# Antibody Fv variants against a bacterial PemK-like protein

Target, a bacterial PemK-like protein (residues unprefixed): MEVRRGELVLCEFYFSDSKQRKLRPVIVFKDNLPFDDFVGVPVSSQLHRLHEDESLLEEADLGEGGLPKRSKIMVRKTFVISKQVVVKKYGSLTAVRFQQLHQDFCRYFDCC

Starting Fv (heavy chain H:, light chain L:, each numbered sequentially): VH: QITLKESGPTLVKPTQTLTLTCTFSGFSLSTSFIGVSWIRQPPGKALEWLASIDYEDKKSYNPSLKSRLTVTKDTSKNQVVLTMTNMDPVDTATYYCARSTFIGLDYWGQGTLVTVSS VL: DIQMTQSPSSLSTSVGDRVTITCRASQDIIINLAWYQQKPGKAPKLLIYDISYLNSGVASRFSGSGSGTDFTFTISSLQPEDVATYFCQQRRNNPWTFGQGTKLEIK

Predicted structure:
């Protein structure tokens, strides 16, 4: 499935030591990597505690499509992921919210 | 307010080509993640998905009917057109168009009954 | 093709009763399951998407659950206006397929 920067997508993962699968929403942070990869920032609906790298994601933050549940973005857990594990698209962030995600990432990782 | 309406012939002879038009308002196929789907329901039977077309002009067809189906859009007129060739009495059904979004088929037209008979 | 099998085919029960309808997919559909309500002579109405999420404006007595291949639709307390046929649908694989329907009636 083709993905674009700022899209919120649902991905299927299996843990290396488990037969269980997990479905996790992911924001496409960088598209068009080699080998049908992209960089994703994971999202969780478990909001009981926000760590310093985490920020809220609300329905108003999506410019197109929608968000099923109020969630948090976890920039510390940013990773490279295959397009092959994408099972569904939910929508895309507003340009403003995506810019803020970029700033949050750089604040946590000390970009220069 | 989102609405969709199917229009076209209600009676078609066997072997003829059916052309149905879905005219919609309250949304546009220029909006990302939006599509329109065609679904039919023979009297008293299950729903059958036929075809979809989305904002990127990506077309999808039910494989069992793909050789008979064509879906096109005119975004400026808010219209989607379904063409189905070589109609047969078993194709008698109510034909619906519906808006497709990430949640599903969230708005439907009222449907139009198409009867295929000599 | 992914086959969707609903159970039961019809159900007759009383106002206030709990209603349960099941839907089984012939293969794993992950999350891509929806439930529709269709009243006689009307188009279907989307009630539930992604197994368990209520569409906007849908009453809270409706709910969905399940995973993988086995899914359940529930009306917690049947109301007279809930008389309809209910369909599940998968949108995981082409072709998108519907269950054969469950006709719900009041005794």
């Amino acid at each position: 499935m083709e993905v674009r920067r700022g899209e919120l997508v649902l991905c299927e993962f299996y843990f290396s030591d488990s037969k269980q699968r997990k479905l996790r929403p992911v924001i496409v942070f960088k598209d068009n990597l080699p080998f049908d990869d992209f960089v994703g920032v994971p999202v969780s609906s478990q909001l009981h505690r926000l760590h310093e790298d985490e920020s809220l994601l609300e329905e108003a933050d999506l410019g197109e499509g929608g968000l099923p549940k109020r969630s948090k973005i976890m920039v510390r857990k940013t990773f490279v992921i295959s397009k092959q594990v994408v099972v569904k698209k939910y929508g895309s962030l507003t340009a403003v919210r995506f810019q803020q995600l970029h700033q949050d990432f750089c604040r946590y990782f000390d970009c220069c | 307010q989102i609405t969709l309406k199917e229009s076209g012939p209600t009676l078609v002879k066997p072997t003829q080509t059916l052309t149905l038009t879905c005219t919609f308002s309250g949304f546009s196929l220029s909006t990302s993640f939006i599509g329109v789907s065609w679904i039919r329901q023979p009297p008293g039977k299950a729903l059958e998905w036929l075809a979809s077309i989305d904002y990127e002009d990506k077309k999808s067809y039910n494989p069992s009917l793909k050789s008979r189906l064509t879906v096109t859009k005119d975004t400026s007129k808010n219209q989607v057109v379904l063409t189905m060739t070589n109609m047969d009495p078993v194709d008698t059904a109510t034909y619906y168009c519906a808006r497709s979004t990430f949640i599903g088929l969230d708005y439907w037209g009222q449907g139009t009954l198409v009867t295929v008979s000599s | 093709d992914i086959q969707m099998t609903q159970s039961p085919s019809s159900l007759s029960t009383s106002v206030g009763d709990r209603v349960t309808i099941t839907c089984r997919a012939s293969q794993d559909i992950i999350i891509n399951l929806a439930w529709y309500q269709q009243k006689p002579g009307k188009a279907p109405k989307l009630l539930i998407y992604d197994i368990s999420y209520l569409n906007s404006g849908v009453a809270s007595r409706f709910s969905g659950s399940g995973s993988g291949t086995d899914f359940t639709f529930t009306i917690s307390s049947l109301q007279p206006e809930d008389v309809a046929t209910y369909f599940c649908q998968q949108r995981r694989n082409n072709p998108w397929t519907f269950g054969q329907g469950t006709k719900l009636e009041i005794k």

All structures and outcomes described here were computed, and none was measured in an experiment.

1. H:S32->R improved predicted binding. The serine, in CDR-H1, had rested against E64 and hydrogen-bonded to it. Arginine stayed against E64 and formed salt bridges with both E7 and E64, while H:F102 picked up a contact with K88. Pairing with two carboxylates probably outweighed the cost of approaching the positively charged R4. This candidate became the best design so far.

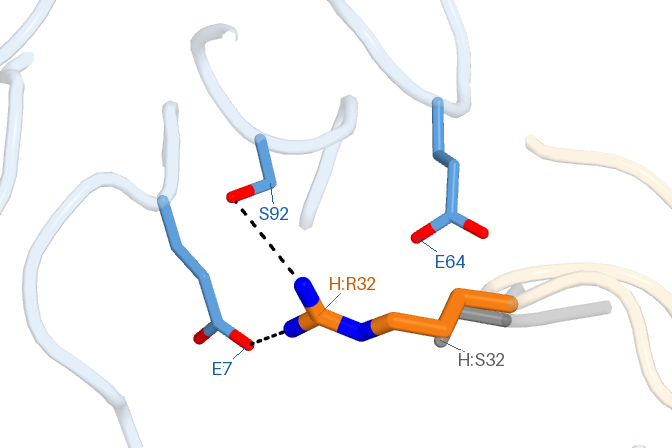
H:S32->R beside E7, E64 and S92, with the old side chain gray, the new one orange and target residues blue. Throughout, dashed lines are the polar contacts of just the one model drawn; only those that persist from model to model count as bonds in the text.

2. H:R32->S with H:E56->K greatly reduced predicted binding. The mutations removed the arginine that bridged to E7 and E64 and the CDR-H2 glutamate that paired with R4. The candidate could not be placed reliably on the target, so its new contacts were unknown. Repulsion between the lysine and R4 may have added to the loss, but the two effects could not be separated. Neither mutation was kept.

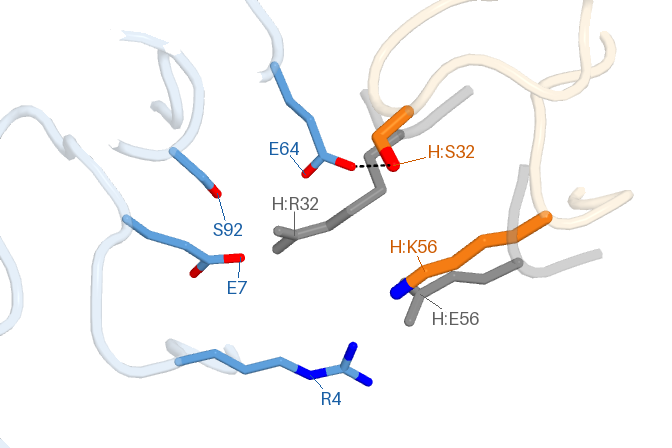
H:R32->S and H:E56->K with target residues R4, E7, E64 and S92.

3. Combining H:R32->S with H:F33->L sharply reduced predicted binding. In CDR-H1, H:F33 had lain against E7, E64, K89, G91 and S92. Leucine is hydrophobic but lacks the broad, flat ring, and may have filled that site poorly just as the arginine's salt bridges were removed. The modelled complex was too uncertain to confirm this, and the pair was dropped.

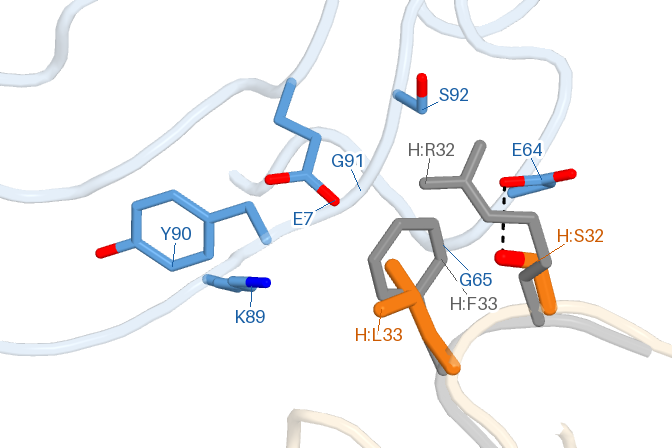
H:R32->S and H:F33->L with target residues including E7, E64, K89, G91 and S92.

4. H:D54->N left predicted binding essentially unchanged. Neither residue at this CDR-H2 position made lasting contact with the target. The nearby salt bridge from H:E56 to R4 disappeared, which suggested that it contributed little. The aspartate was retained.

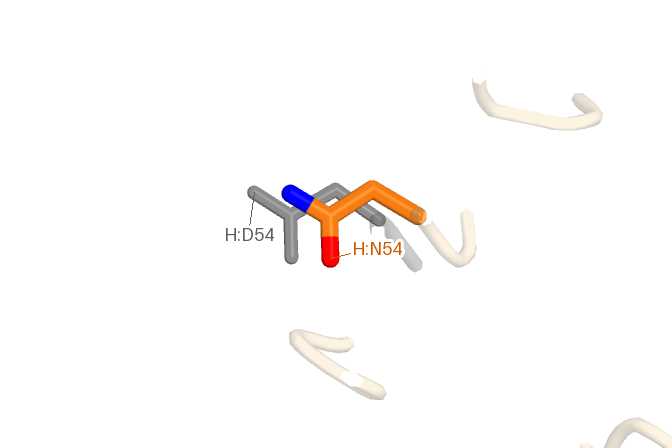
H:D54->N, with no target residue near enough to draw.

5. With H:I103->K, predicted binding was greatly improved. Neither isoleucine nor lysine at this CDR-H3 position touched the target consistently, and the only contact change was that H:F102 no longer leaned on K88. The contacts therefore did not explain the gain. An effect on loop shape or longer-range electrostatics was possible. The lysine joined H:R32 in the best design so far.

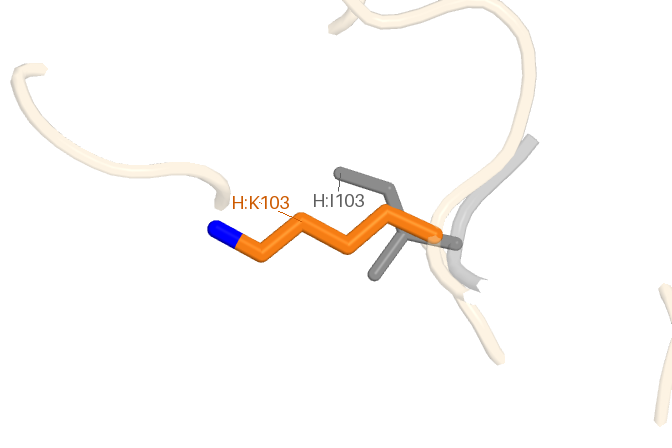
H:I103->K, with no target residue within drawing range.

6. The CDR-L1 pair L:I31->W and L:N32->D reduced predicted binding by a large margin. Tryptophan touched L10 and L23 as isoleucine had, and aspartate formed a salt bridge with K88 where asparagine had only grazed V87 and K88. However, L:I30 lost its contact with V87, L:R92 lost a hydrogen bond to the V87 backbone, and L:R91 came near the like charge of K88. The bulky ring may have displaced its neighbours, although neither mutation was tested alone. Both were discarded.

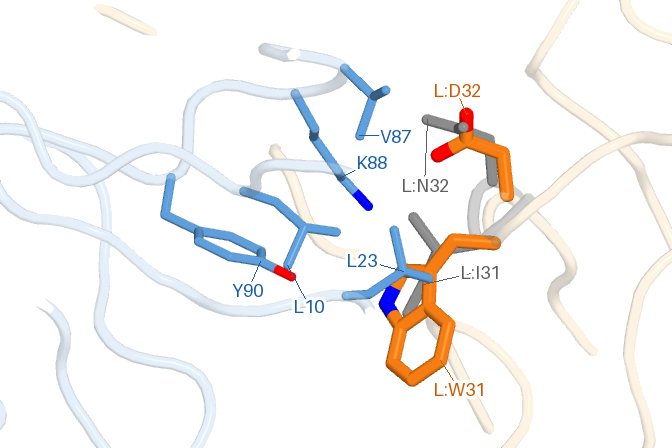
L:I31->W and L:N32->D with target residues L10, L23, V87, K88 and Y90.

7. H:F33->S strongly reduced predicted binding. The ring's contacts with E7, E64, K89, G91 and S92 gave way to a hydrogen bond with E64. That bond, and renewed contact between H:F102 and K88, apparently could not replace the surface the ring had covered. Phenylalanine stayed.

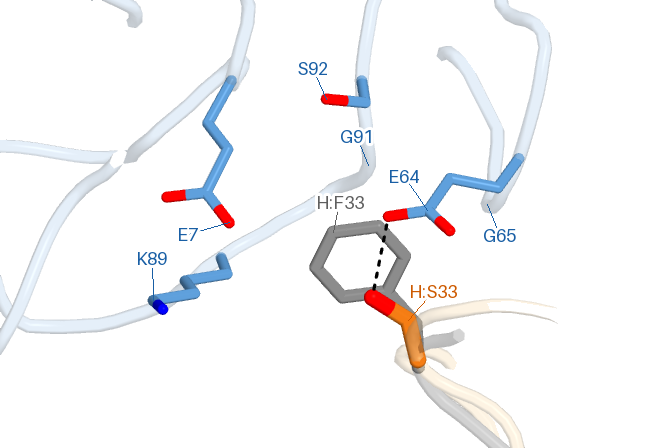
H:F33->S among target residues E7, E64, G65, K89, G91 and S92.

8. After L:D28->Y, predicted binding was about the same. The CDR-L1 aspartate had formed a salt bridge with R21 but also sat near the negative E12. Tyrosine gave up both interactions and hydrogen-bonded to E12, plausibly an even trade. Elsewhere, L:N32 gained a hydrogen bond to K88, L:R91 approached that same lysine, and L:R92 lost its bond to the V87 backbone. The mutation was not carried forward.

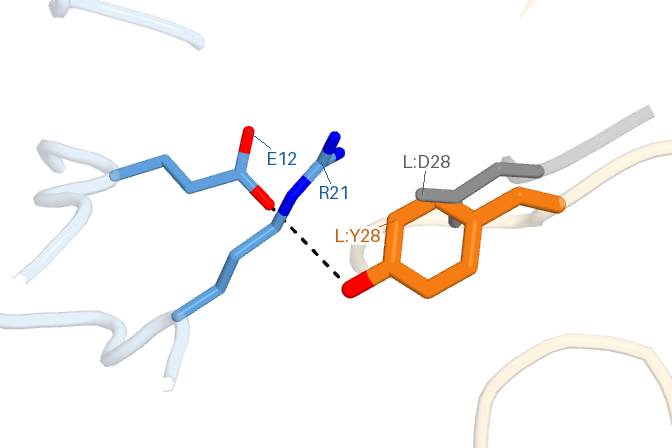
L:D28->Y beside target residues E12 and R21.

9. Together, H:S100->I and L:R91->S improved predicted binding. These positions, in CDR-H3 and CDR-L3 respectively, had no persistent target contact before or after, so the contacts offered no direct explanation. Removing an arginine that had approached K88 in other candidates may have helped, or the isoleucine may have steadied its loop. Neither could be credited alone, and both entered the best design so far.

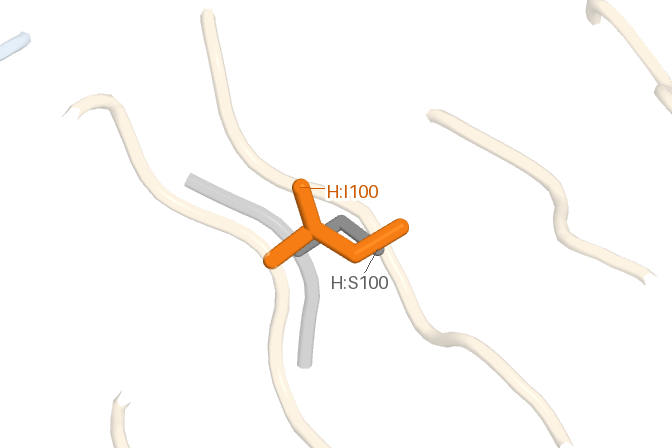
H:S100->I, with no target residue close enough to appear.

10. L:Y53->F made no appreciable difference to predicted binding. Both rings at this CDR-L2 position lay against P68 and K69 in a target loop, suggesting that the hydroxyl was dispensable. Tyrosine was kept.

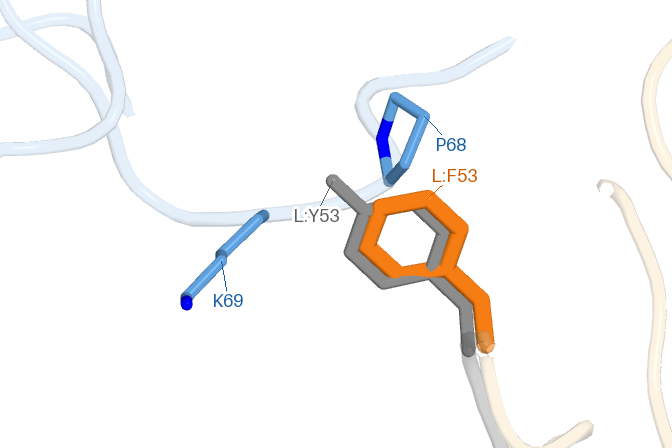
L:Y53->F next to target residues P68 and K69.

11. Predicted binding was effectively unchanged by the framework mutation L:Y49->F. Tyrosine had only brushed P68, whereas phenylalanine settled against it. The closer contact seemed to add little, and the mutation was not adopted.

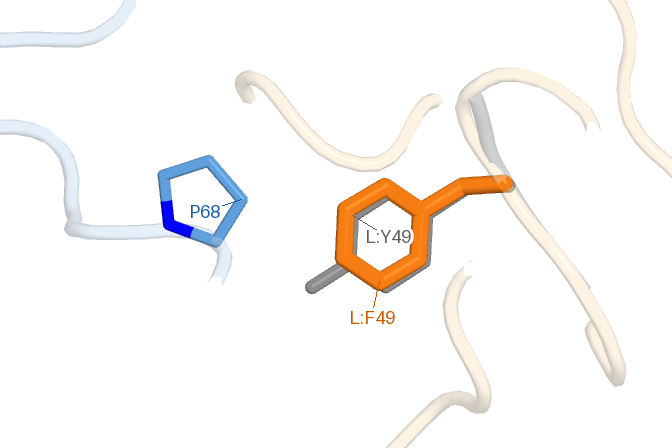
L:Y49->F near target residue P68.

12. H:V36->A with L:Y53->K reduced predicted binding. The CDR-H1 position made no regular target contact as either valine or alanine. In CDR-L2, lysine only skimmed P68, where the ring had covered P68 and K69. Losing that ring was a plausible cause, but a structural effect of the smaller H:A36 could not be excluded. The candidate was set aside.

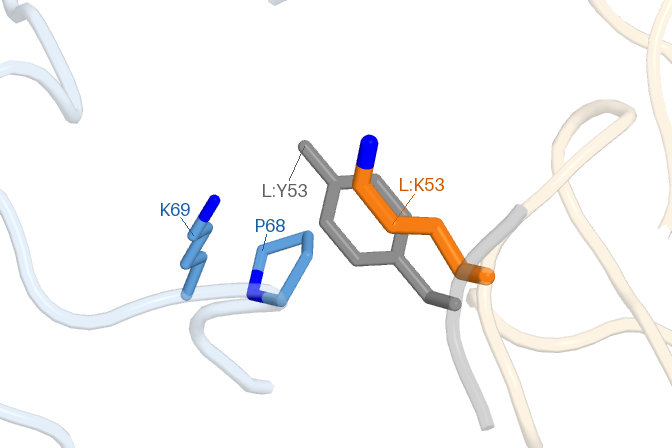
L:Y53->K with target residues P68 and K69.

13. L:I30->N caused a large reduction in predicted binding. The CDR-L1 isoleucine had nestled against R21, L23 and V87. Asparagine exchanged these contacts for a hydrogen bond to E12, and L:R92 lost its bond to the V87 backbone. Because candidate 8 had tolerated losing that backbone bond, the missing hydrophobic packing was the likelier cause. Isoleucine remained.

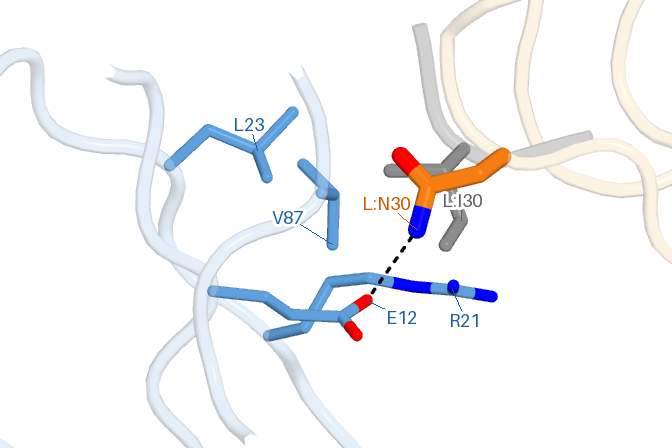
L:I30->N among target residues E12, R21, L23 and V87.

14. H:F33->G reduced predicted binding. With no side chain, glycine kept none of the ring's contacts, and H:F102 also lost touch with P68. As with serine, the likely cost was an unfilled site. The drop was smaller than serine's, although the two were made in different backgrounds. The mutation was rejected.

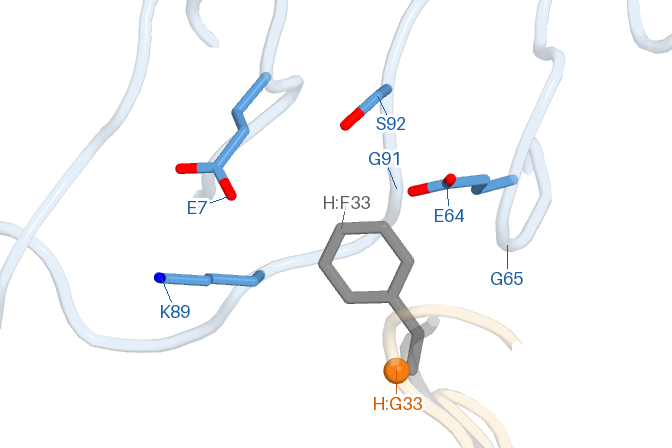
H:F33->G with target residues E7, E64, G65, K89, G91 and S92.

15. H:F102->Y left predicted binding about level. Either ring at this CDR-H3 position lay on G65, G66, P68 and Y90, and the backbone hydrogen bond to K88 persisted. Glycines leave the target backbone accessible to a flat ring, which may explain why both fitted. Phenylalanine was retained.

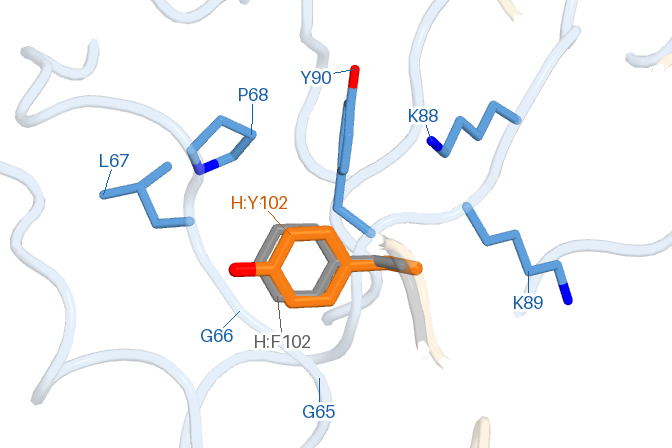
H:F102->Y with target residues including G65, G66, P68, K88 and Y90.

The best design overall was candidate 9, which carried H:S32->R, H:S100->I, H:I103->K and L:R91->S. Its predicted binding was greatly improved over the start, and its interface was modelled with confidence.

Final sequence: VH: QITLKESGPTLVKPTQTLTLTCTFSGFSLSTRFIGVSWIRQPPGKALEWLASIDYEDKKSYNPSLKSRLTVTKDTSKNQVVLTMTNMDPVDTATYYCARITFKGLDYWGQGTLVTVSS VL: DIQMTQSPSSLSTSVGDRVTITCRASQDIIINLAWYQQKPGKAPKLLIYDISYLNSGVASRFSGSGSGTDFTFTISSLQPEDVATYFCQQSRNNPWTFGQGTKLEIK

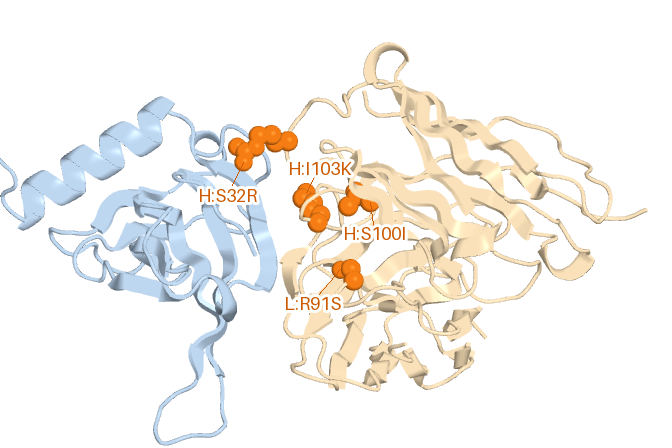
The final complex, with the target pale blue, the binder pale orange and side chains that differ from the start as orange spheres.

The predictions favored a binder that combined aromatic and hydrophobic packing with well-placed charges. On the heavy chain, that meant arginine at H:32 to pair with E7 and E64, phenylalanine at H:33 to cover those residues and K89, G91 and S92, and phenylalanine or tyrosine at H:102 over G65, G66, P68 and Y90. H:K103 and the combination of H:I100 with L:S91 were also favored, for reasons the contacts did not reveal.

On the light chain, the predictions favored hydrophobic isoleucine at L:30 against R21, L23 and V87, and accepted tyrosine or phenylalanine at L:53 against P68 and K69. L:I31 covered L10 and L23. L:D50 engaged K88 and Y90, and L:R92 bonded to the V87 backbone, but neither was varied. L:28, L:49 and H:54 each tolerated the one substitution tried.

The clearest changes to avoid were small residues at H:33 and polar asparagine at L:30. H:E56->K, H:F33->L, L:I31->W, L:N32->D, H:V36->A and L:Y53->K were suspect, though each was tried only within a pair. At both H:33 and L:30, a new hydrogen bond did not make up for lost packing in the models.